# Substitutions in a minibinder against a bacterial thioesterase

The target is a bacterial thioesterase.

Target sequence: MKPQMPTVENVVELPALITRSIPPEWEDHNGHVNIQHYMELYCEAGWPMMAQIGLDENYFKNRRCGFFDLEHHLFYLAEIHVEDHVSVHSRLLGTSPKRFHGMMFVVNQSRQLLASTLEFITSGADLTTRRTAIYPDDVAFVLGNLVSKHARLTWPAPACGVMSP

Starting binder sequence: SYYNVFQRYSLEMQFGDNNRMSLNISPLDEDSLRAEIDITETDDDEDHTGTFILQQTYTDDGVETKELSAEKDEYVDFDAANILDLFVYF

Computed backbone of the complex, before any changes:
Amino acid sequence: MKPQMPTVENVVELPALITRSIPPEWEDHNGHVNIQHYMELYCEAGWPMMAQIGLDENYFKNRRCGFFDLEHHLFYLAEIHVEDHVSVHSRLLGTSPKRFHGMMFVVNQSRQLLASTLEFITSGADLTTRRTAIYPDDVAFVLGNLVSKHARLTWPAPACGVMSP
Amino acid sequence: SYYNVFQRYSLEMQFGDNNRMSLNISPLDEDSLRAEIDITETDDDEDHTGTFILQQTYTDDGVETKELSAEKDEYVDFDAANILDLFVYF
């Protein structure tokens, strides 16, 4: 079911992972920015989010660890338009030995609207065996700290209610 | 990335009150996956639905996507193969 959405004031309590303007090439012939480009924003934000928890280039190349995206749930709530300034924010919700649960938010700063939410479950992975794997202790520690930090926010995360780590 | 052929993946998208798309990806064999895309669009209190089955095969020359079936209302115009191309997570 559709959860109660936070306000822009709520979401911007979280630091922005990226901030950018919407380029003209994202507009289709009907004058709309297609929902595919919201996925591009989430992809761009995904790298700084993963880097915060230690899932960076060294993690992949030298430690031979990675991640699998297992579940996504997206809401498209409001349009974005060419030259709008948008930001993407993340909030981690929970962890288990092999998984973490979180959300990302696209905020249209130019219009003061919450444009989209993305709820996700991501698993740790061993790139040598190509199987899911328990997070190394350093990553698990950072994940736990971020979840605890984000749990101090007073507004409820708009989780769909059927996803868990 | 070939890592995604070894793990199931599910996606739900919701836009508007009654418009949704789901994507479910499962491994088929060691270098291919099967994807099912289901869409529902509501217009004037009438639902229009489609189900698309695709196979994506990873070869030395790249990724080949083949639509295996499409079961849809005649008004549904949907390019399921292009939807798979949007997911940079794969």

All structures and binding effects described here are computed, not measured.

## 1. Y to G at position 89

Binder Y89 lies in a loop and has no stable contact with the target. Introduced into the binder, Y to G at position 89 gives a predicted affinity that is essentially conserved. G89 also makes no lasting contact, so the ring appears dispensable. The starting binder remains the best design so far.

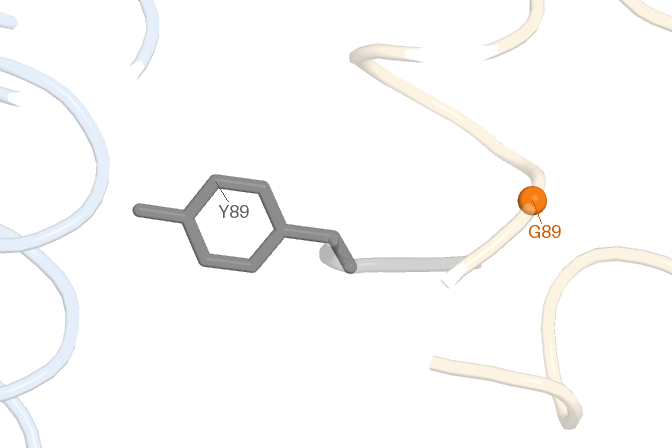
Y to G at position 89, with the old binder overlaid on the new pose and no target residue near enough to draw; close-ups show old side chains in gray, new ones in orange and target residues in blue. These views use one predicted model apiece and draw its polar contacts as dashes; the description keeps to bonds found in a majority of the models.

## 2. Y to W at position 3

Binder Y3, in a loop, rests against target F68 and L127. Following Y to W at position 3, the modelled complex shows nearly unchanged binding. W3 meets the same residues, suggesting that either aromatic ring suits this hydrophobic patch. The substitution is not retained.

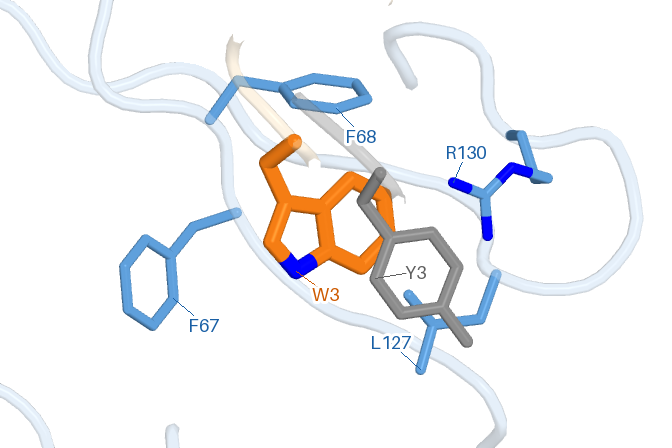
Y to W at position 3, with target F67, F68, L127 and R130.

## 3. F to I at position 15

F15, in the binder's first strand, lies against target Y76. As far as predicted binding goes, F to I at position 15 is highly detrimental. The mutant has no reliable placement on the target, so its contacts cannot be read. A short, branched side chain probably cannot replace the broad contact between aromatic rings. F15 stays.

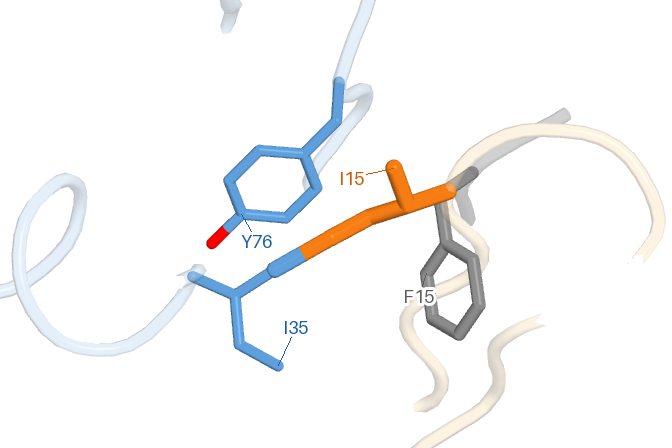
F to I at position 15, with target I35 and Y76.

## 4. E to D at position 30 and F to R at position 90

Neither of the binder's loop residues E30 and F90 engages the target consistently. Introduced together, E to D at position 30 and F to R at position 90 give a predicted affinity that is improved. D30 still has no stable contact, whereas R90 forms a salt bridge with target D69. This charge pairing is a plausible explanation, but neither substitution is tested alone. Both are carried forward in the new best design so far.

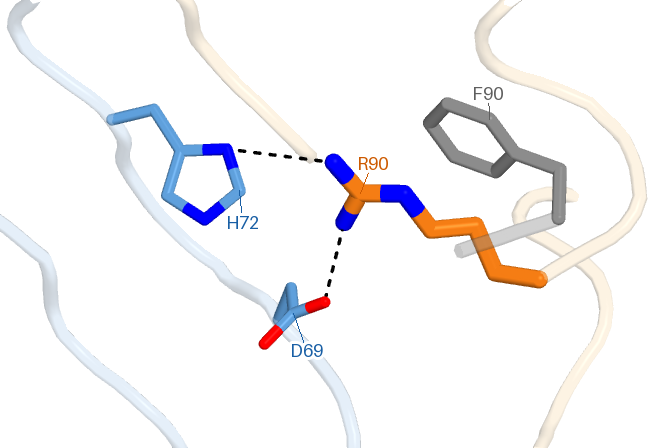
F to R at position 90, with target D69 and H72.

## 5. L to F at position 11 and G to E at position 16

Binder L11, in the first strand, contacts target H72, while G16, in the following loop, only grazes target Y76. Following L to F at position 11 and G to E at position 16, the complex shows severely impaired binding in the prediction. No dependable bound arrangement emerges. The larger ring may fit poorly, or the loop may need glycine's flexibility; this mutant cannot separate the two. Both substitutions are dropped.

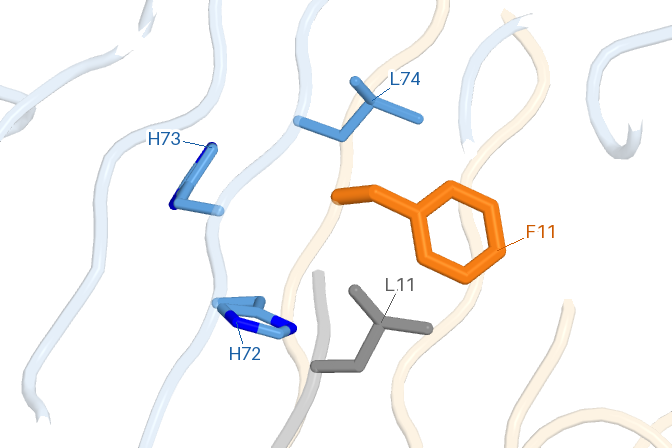
L to F at position 11, with the mutant overlaid on the earlier design's pose beside target H72, H73 and L74.

## 6. Q to H at position 14

Binder Q14, in the first strand, hydrogen-bonds to target H73, touches F75 and pairs through its backbone with L74 and Y76. For predicted binding to the target, Q to H at position 14 is beneficial. H14 keeps these interactions and also lies against H73, although binder M13 loses contact with target L74, and binder F15 with target I35. The imidazole ring probably helps by combining hydrogen bonding with a flat packing surface. This mutant becomes the best design so far.

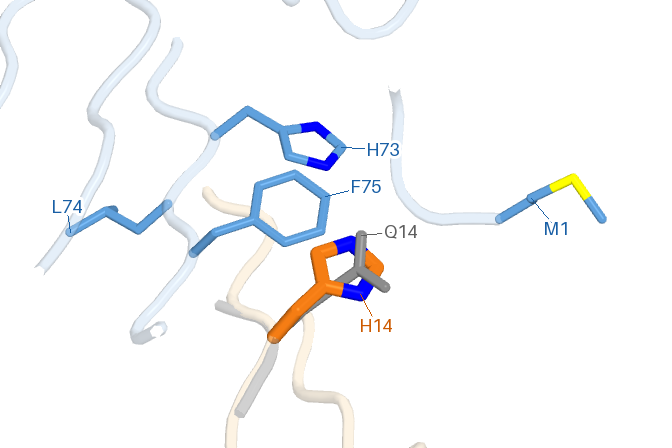
Q to H at position 14, with target M1, H73, L74 and F75.

## 7. N to K at position 82

N82, in the binder's first helix, has no persistent target contact. Introduced into the binder, N to K at position 82 leaves the computed affinity about the same. K82 finds no steady partner either, which likely explains why the added charge matters little. N82 is kept.

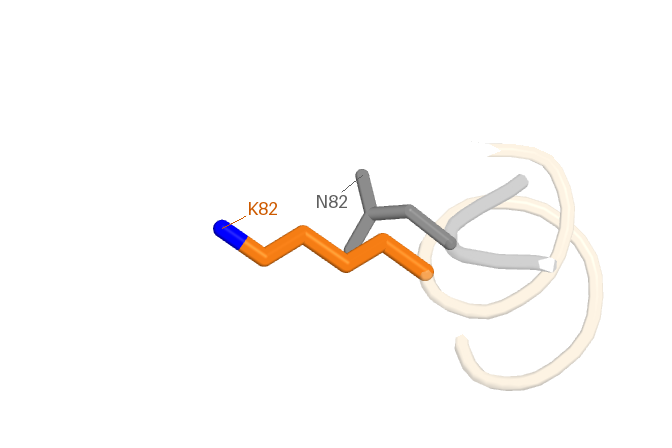
N to K at position 82, with no target residue close enough to show.

## 8. L to F at position 11

In the best design so far, binder L11 sits against target H72 and L74. Following L to F at position 11 alone, the modelled complex shows impaired binding. F11 touches the same residues, but binder M13 trades target Y76 for L74, and binder F87 loses target M39. The bulkier ring may disturb neighboring packing, and it is rejected. The larger loss in mutant 5 suggests that E16 added harm there, although the parent designs differ.

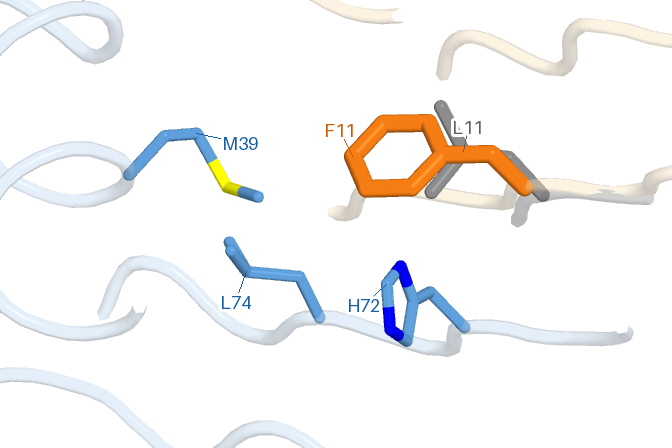
L to F at position 11, with target M39, H72 and L74.

## 9. E to F at position 12

Binder E12, in the first strand, forms backbone hydrogen bonds with target H72 and L74 and lies alongside H73. As far as predicted binding goes, E to F at position 12 is detrimental. F12 preserves these contacts, but others shift. Binder L11 loses target L74, binder M13 moves from target I35 to L74, binder F15 gains target I35, and binder G16 gains a backbone hydrogen bond to target Y76. These mixed changes do not clearly explain the loss, though a polar side chain may suit target H73 better. E12 stays.

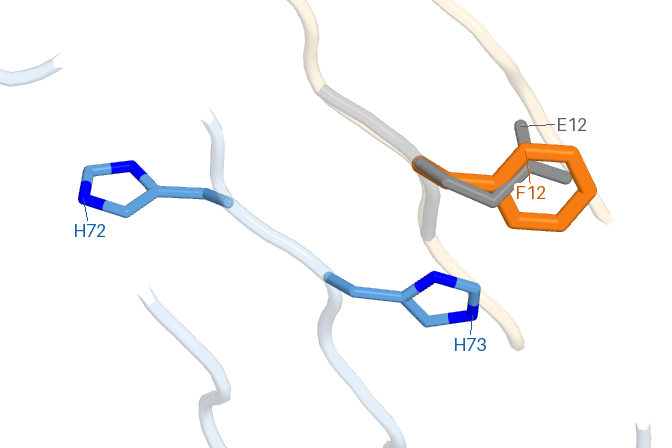
E to F at position 12, with target H72 and H73.

## 10. L to N at position 11

Binder L11 provides a nonpolar contact with target H72 and L74. Introduced into the binder, L to N at position 11 gives a predicted affinity that is severely compromised. The mutant cannot be placed on the target with confidence. Asparagine is similar in size but polar, so together with the phenylalanine result this suggests that the site needs both hydrophobicity and leucine's shape. L11 is retained.

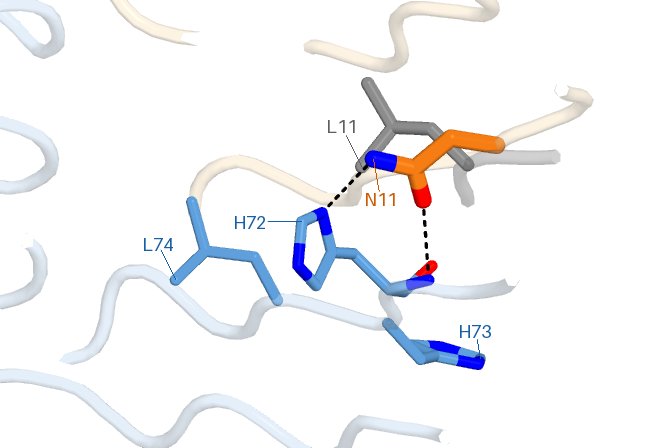
L to N at position 11, with target H72, H73 and L74.

## 11. Y to M at position 9

Y9, in the binder's first strand, contacts target D69, L70 and H72 and hydrogen-bonds to H72. Following Y to M at position 9, the complex is predicted to show greatly impaired binding. Its bound arrangement becomes uncertain. Methionine lacks both the rigid ring and the hydroxyl group, and either could be important for anchoring this end of the strand. The substitution is discarded.

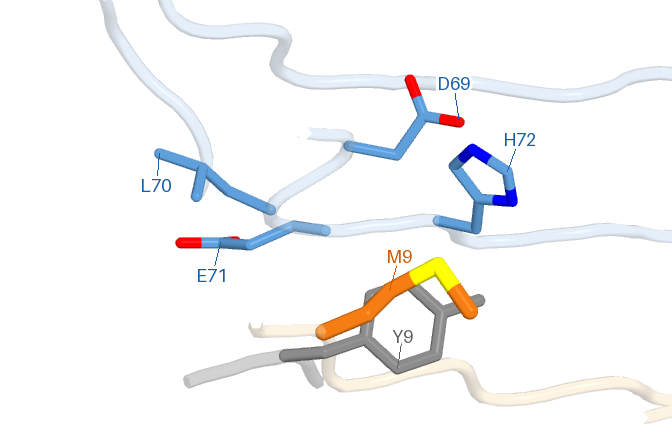
Y to M at position 9, with target D69, L70, E71 and H72.

## 12. N to R at position 4

Binder N4 is a loop residue without a stable target contact. For computed binding, N to R at position 4 is approximately neutral. R4 likewise has no lasting partner, probably leaving its charge little to contribute. Binder M13 regains target L74 without evident benefit, and the best design so far is unchanged.

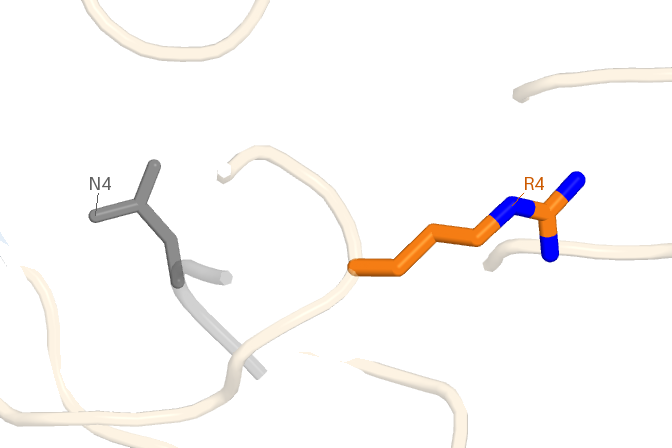
N to R at position 4, with the old binder overlaid on the new pose and no target residue near enough to draw.

## 13. R to M at position 8

Binder R8, in the loop before the first strand, makes only marginal contact with target D69, L70 and E71. Introduced into the binder, R to M at position 8 gives a predicted affinity that is compromised. M8 brushes only L70, and binder F6 loses target R130. Arginine's positive charge may complement the acidic D69 and E71 even without a stable salt bridge. R8 stays.

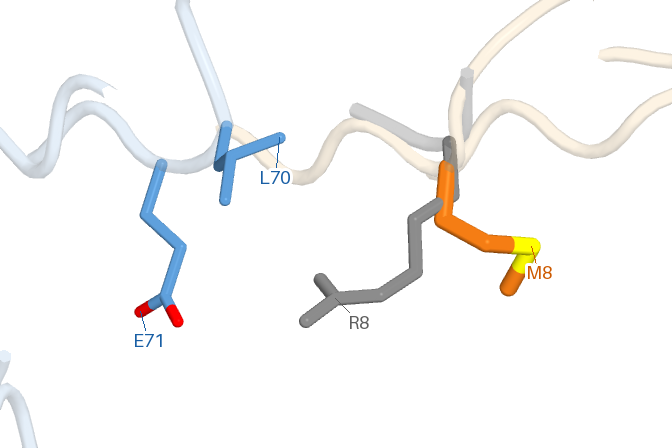
R to M at position 8, with target L70 and E71.

## 14. R to E at position 8 and L to F at position 11

Binder R8 skims target D69, L70 and E71, and binder L11 contacts target H72 and L74. Following R to E at position 8 and L to F at position 11, the modelled complex shows impaired binding. E8 grazes only L70, F11 keeps leucine's partners, and binder F87 again loses target M39. Charge repulsion at position 8 is plausible, but F11 is unfavorable by itself, so the contribution of E8 is unresolved. Neither is adopted.

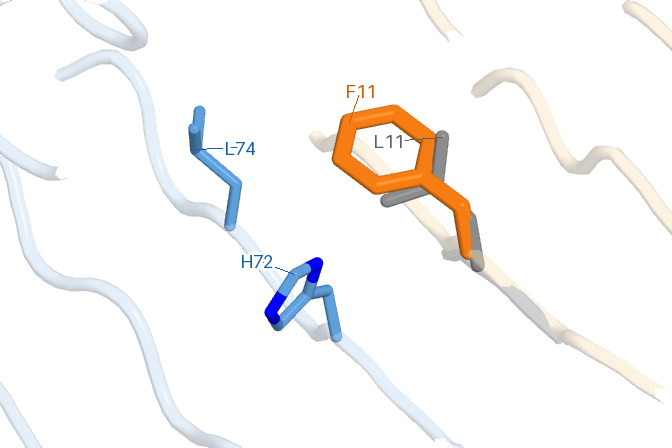
L to F at position 11 in the double mutant, with target H72 and L74.

## 15. Y to W at position 3 and S to I at position 10

Binder Y3 now touches target F68, while S10, in the first strand, makes backbone hydrogen bonds with target L70 and H72. As far as predicted binding goes, Y to W at position 3 with S to I at position 10 is detrimental. Both new residues keep these contacts. Binder L11 loses target L74, while binder M13, F15 and G16 gain target L74, I35 and Y76, respectively.

Because W3 was neutral in the starting binder, I10 is the likelier cause, perhaps by placing a branched nonpolar group near target E71. The contacts do not establish this. Both substitutions are dropped.

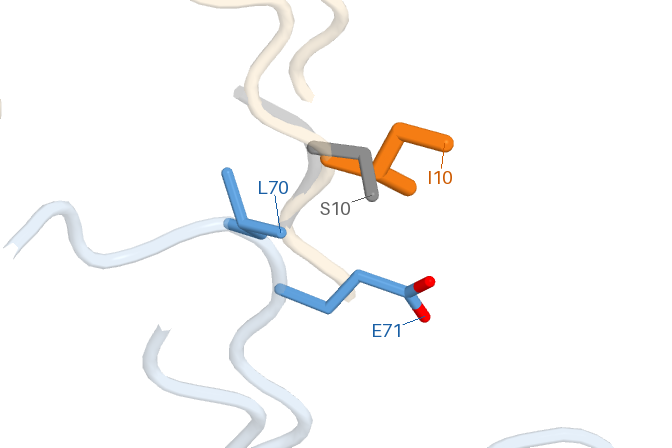
S to I at position 10, with target L70 and E71.

## 16. Q to L at position 7 and E to I at position 12

Binder Q7, in a loop, lies against target F68 and L70, while binder E12 pairs with the target backbone at H72 and L74 and touches H73. Introduced together, Q to L at position 7 and E to I at position 12 lower the predicted affinity. Both positions keep their partners, and binder M13 and F15 gain target L74 and I35, respectively. However, binder Y3 loses target F68, and binder H14 no longer packs against target H73. The result echoes mutant 9, which also makes position 12 hydrophobic, but L7 could contribute. Neither is kept.

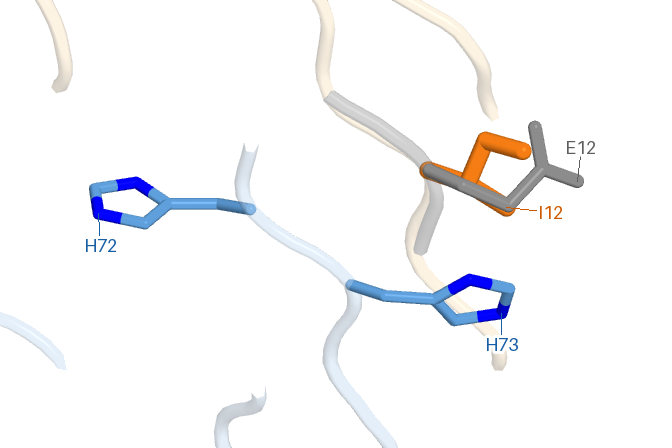
E to I at position 12, with target H72 and H73.

## The final design and what the target favors

The best design overall is mutant 6, which combines E to D at position 30, F to R at position 90 and Q to H at position 14. Its interface is modelled with confidence, and it is predicted to bind far better than the starting binder.

Final binder sequence: SYYNVFQRYSLEMHFGDNNRMSLNISPLDDDSLRAEIDITETDDDEDHTGTFILQQTYTDDGVETKELSAEKDEYVDFDAANILDLFVYR

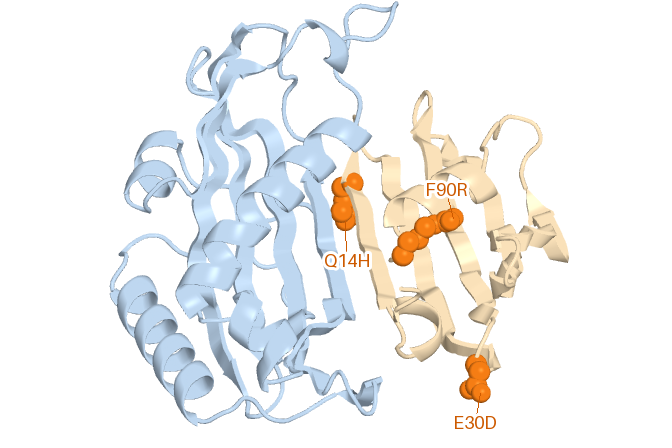
The final complex, with the target in pale blue, the binder in pale orange and side chains that differ from the start as orange spheres.

The predictions favor a binder strand that pairs with the target strand from L70 to Y76 through the backbones of binder positions 10, 12 and 14. Along it, they favor tyrosine at 9 against target D69, L70 and H72, leucine at 11 against H72 and L74, and phenylalanine at 15 against Y76. Histidine at 14 supplies both packing and a hydrogen bond at target H73, and the polar S10 and E12 appear worth keeping.

Around this strand, an aromatic residue at binder position 3 suits target F68, and arginine at 8 suits the acidic surface nearby. Arginine at 90 may also help, although its salt bridge to target D69 is not a steady feature of the final model. Binder F6, Q7, M13, L86 and F87 complete the interface, but none is varied alone.

The predictions disfavor removing the ring at binder position 9 or 15, placing a bulkier or polar residue at 11, and losing the positive charge at 8. Hydrophobic residues at 12, and more tentatively at 10, are also best avoided, as perhaps is glutamate at 16. The substitutions tried at 4, 82 and 89, which lack stable target contacts, make little predicted difference.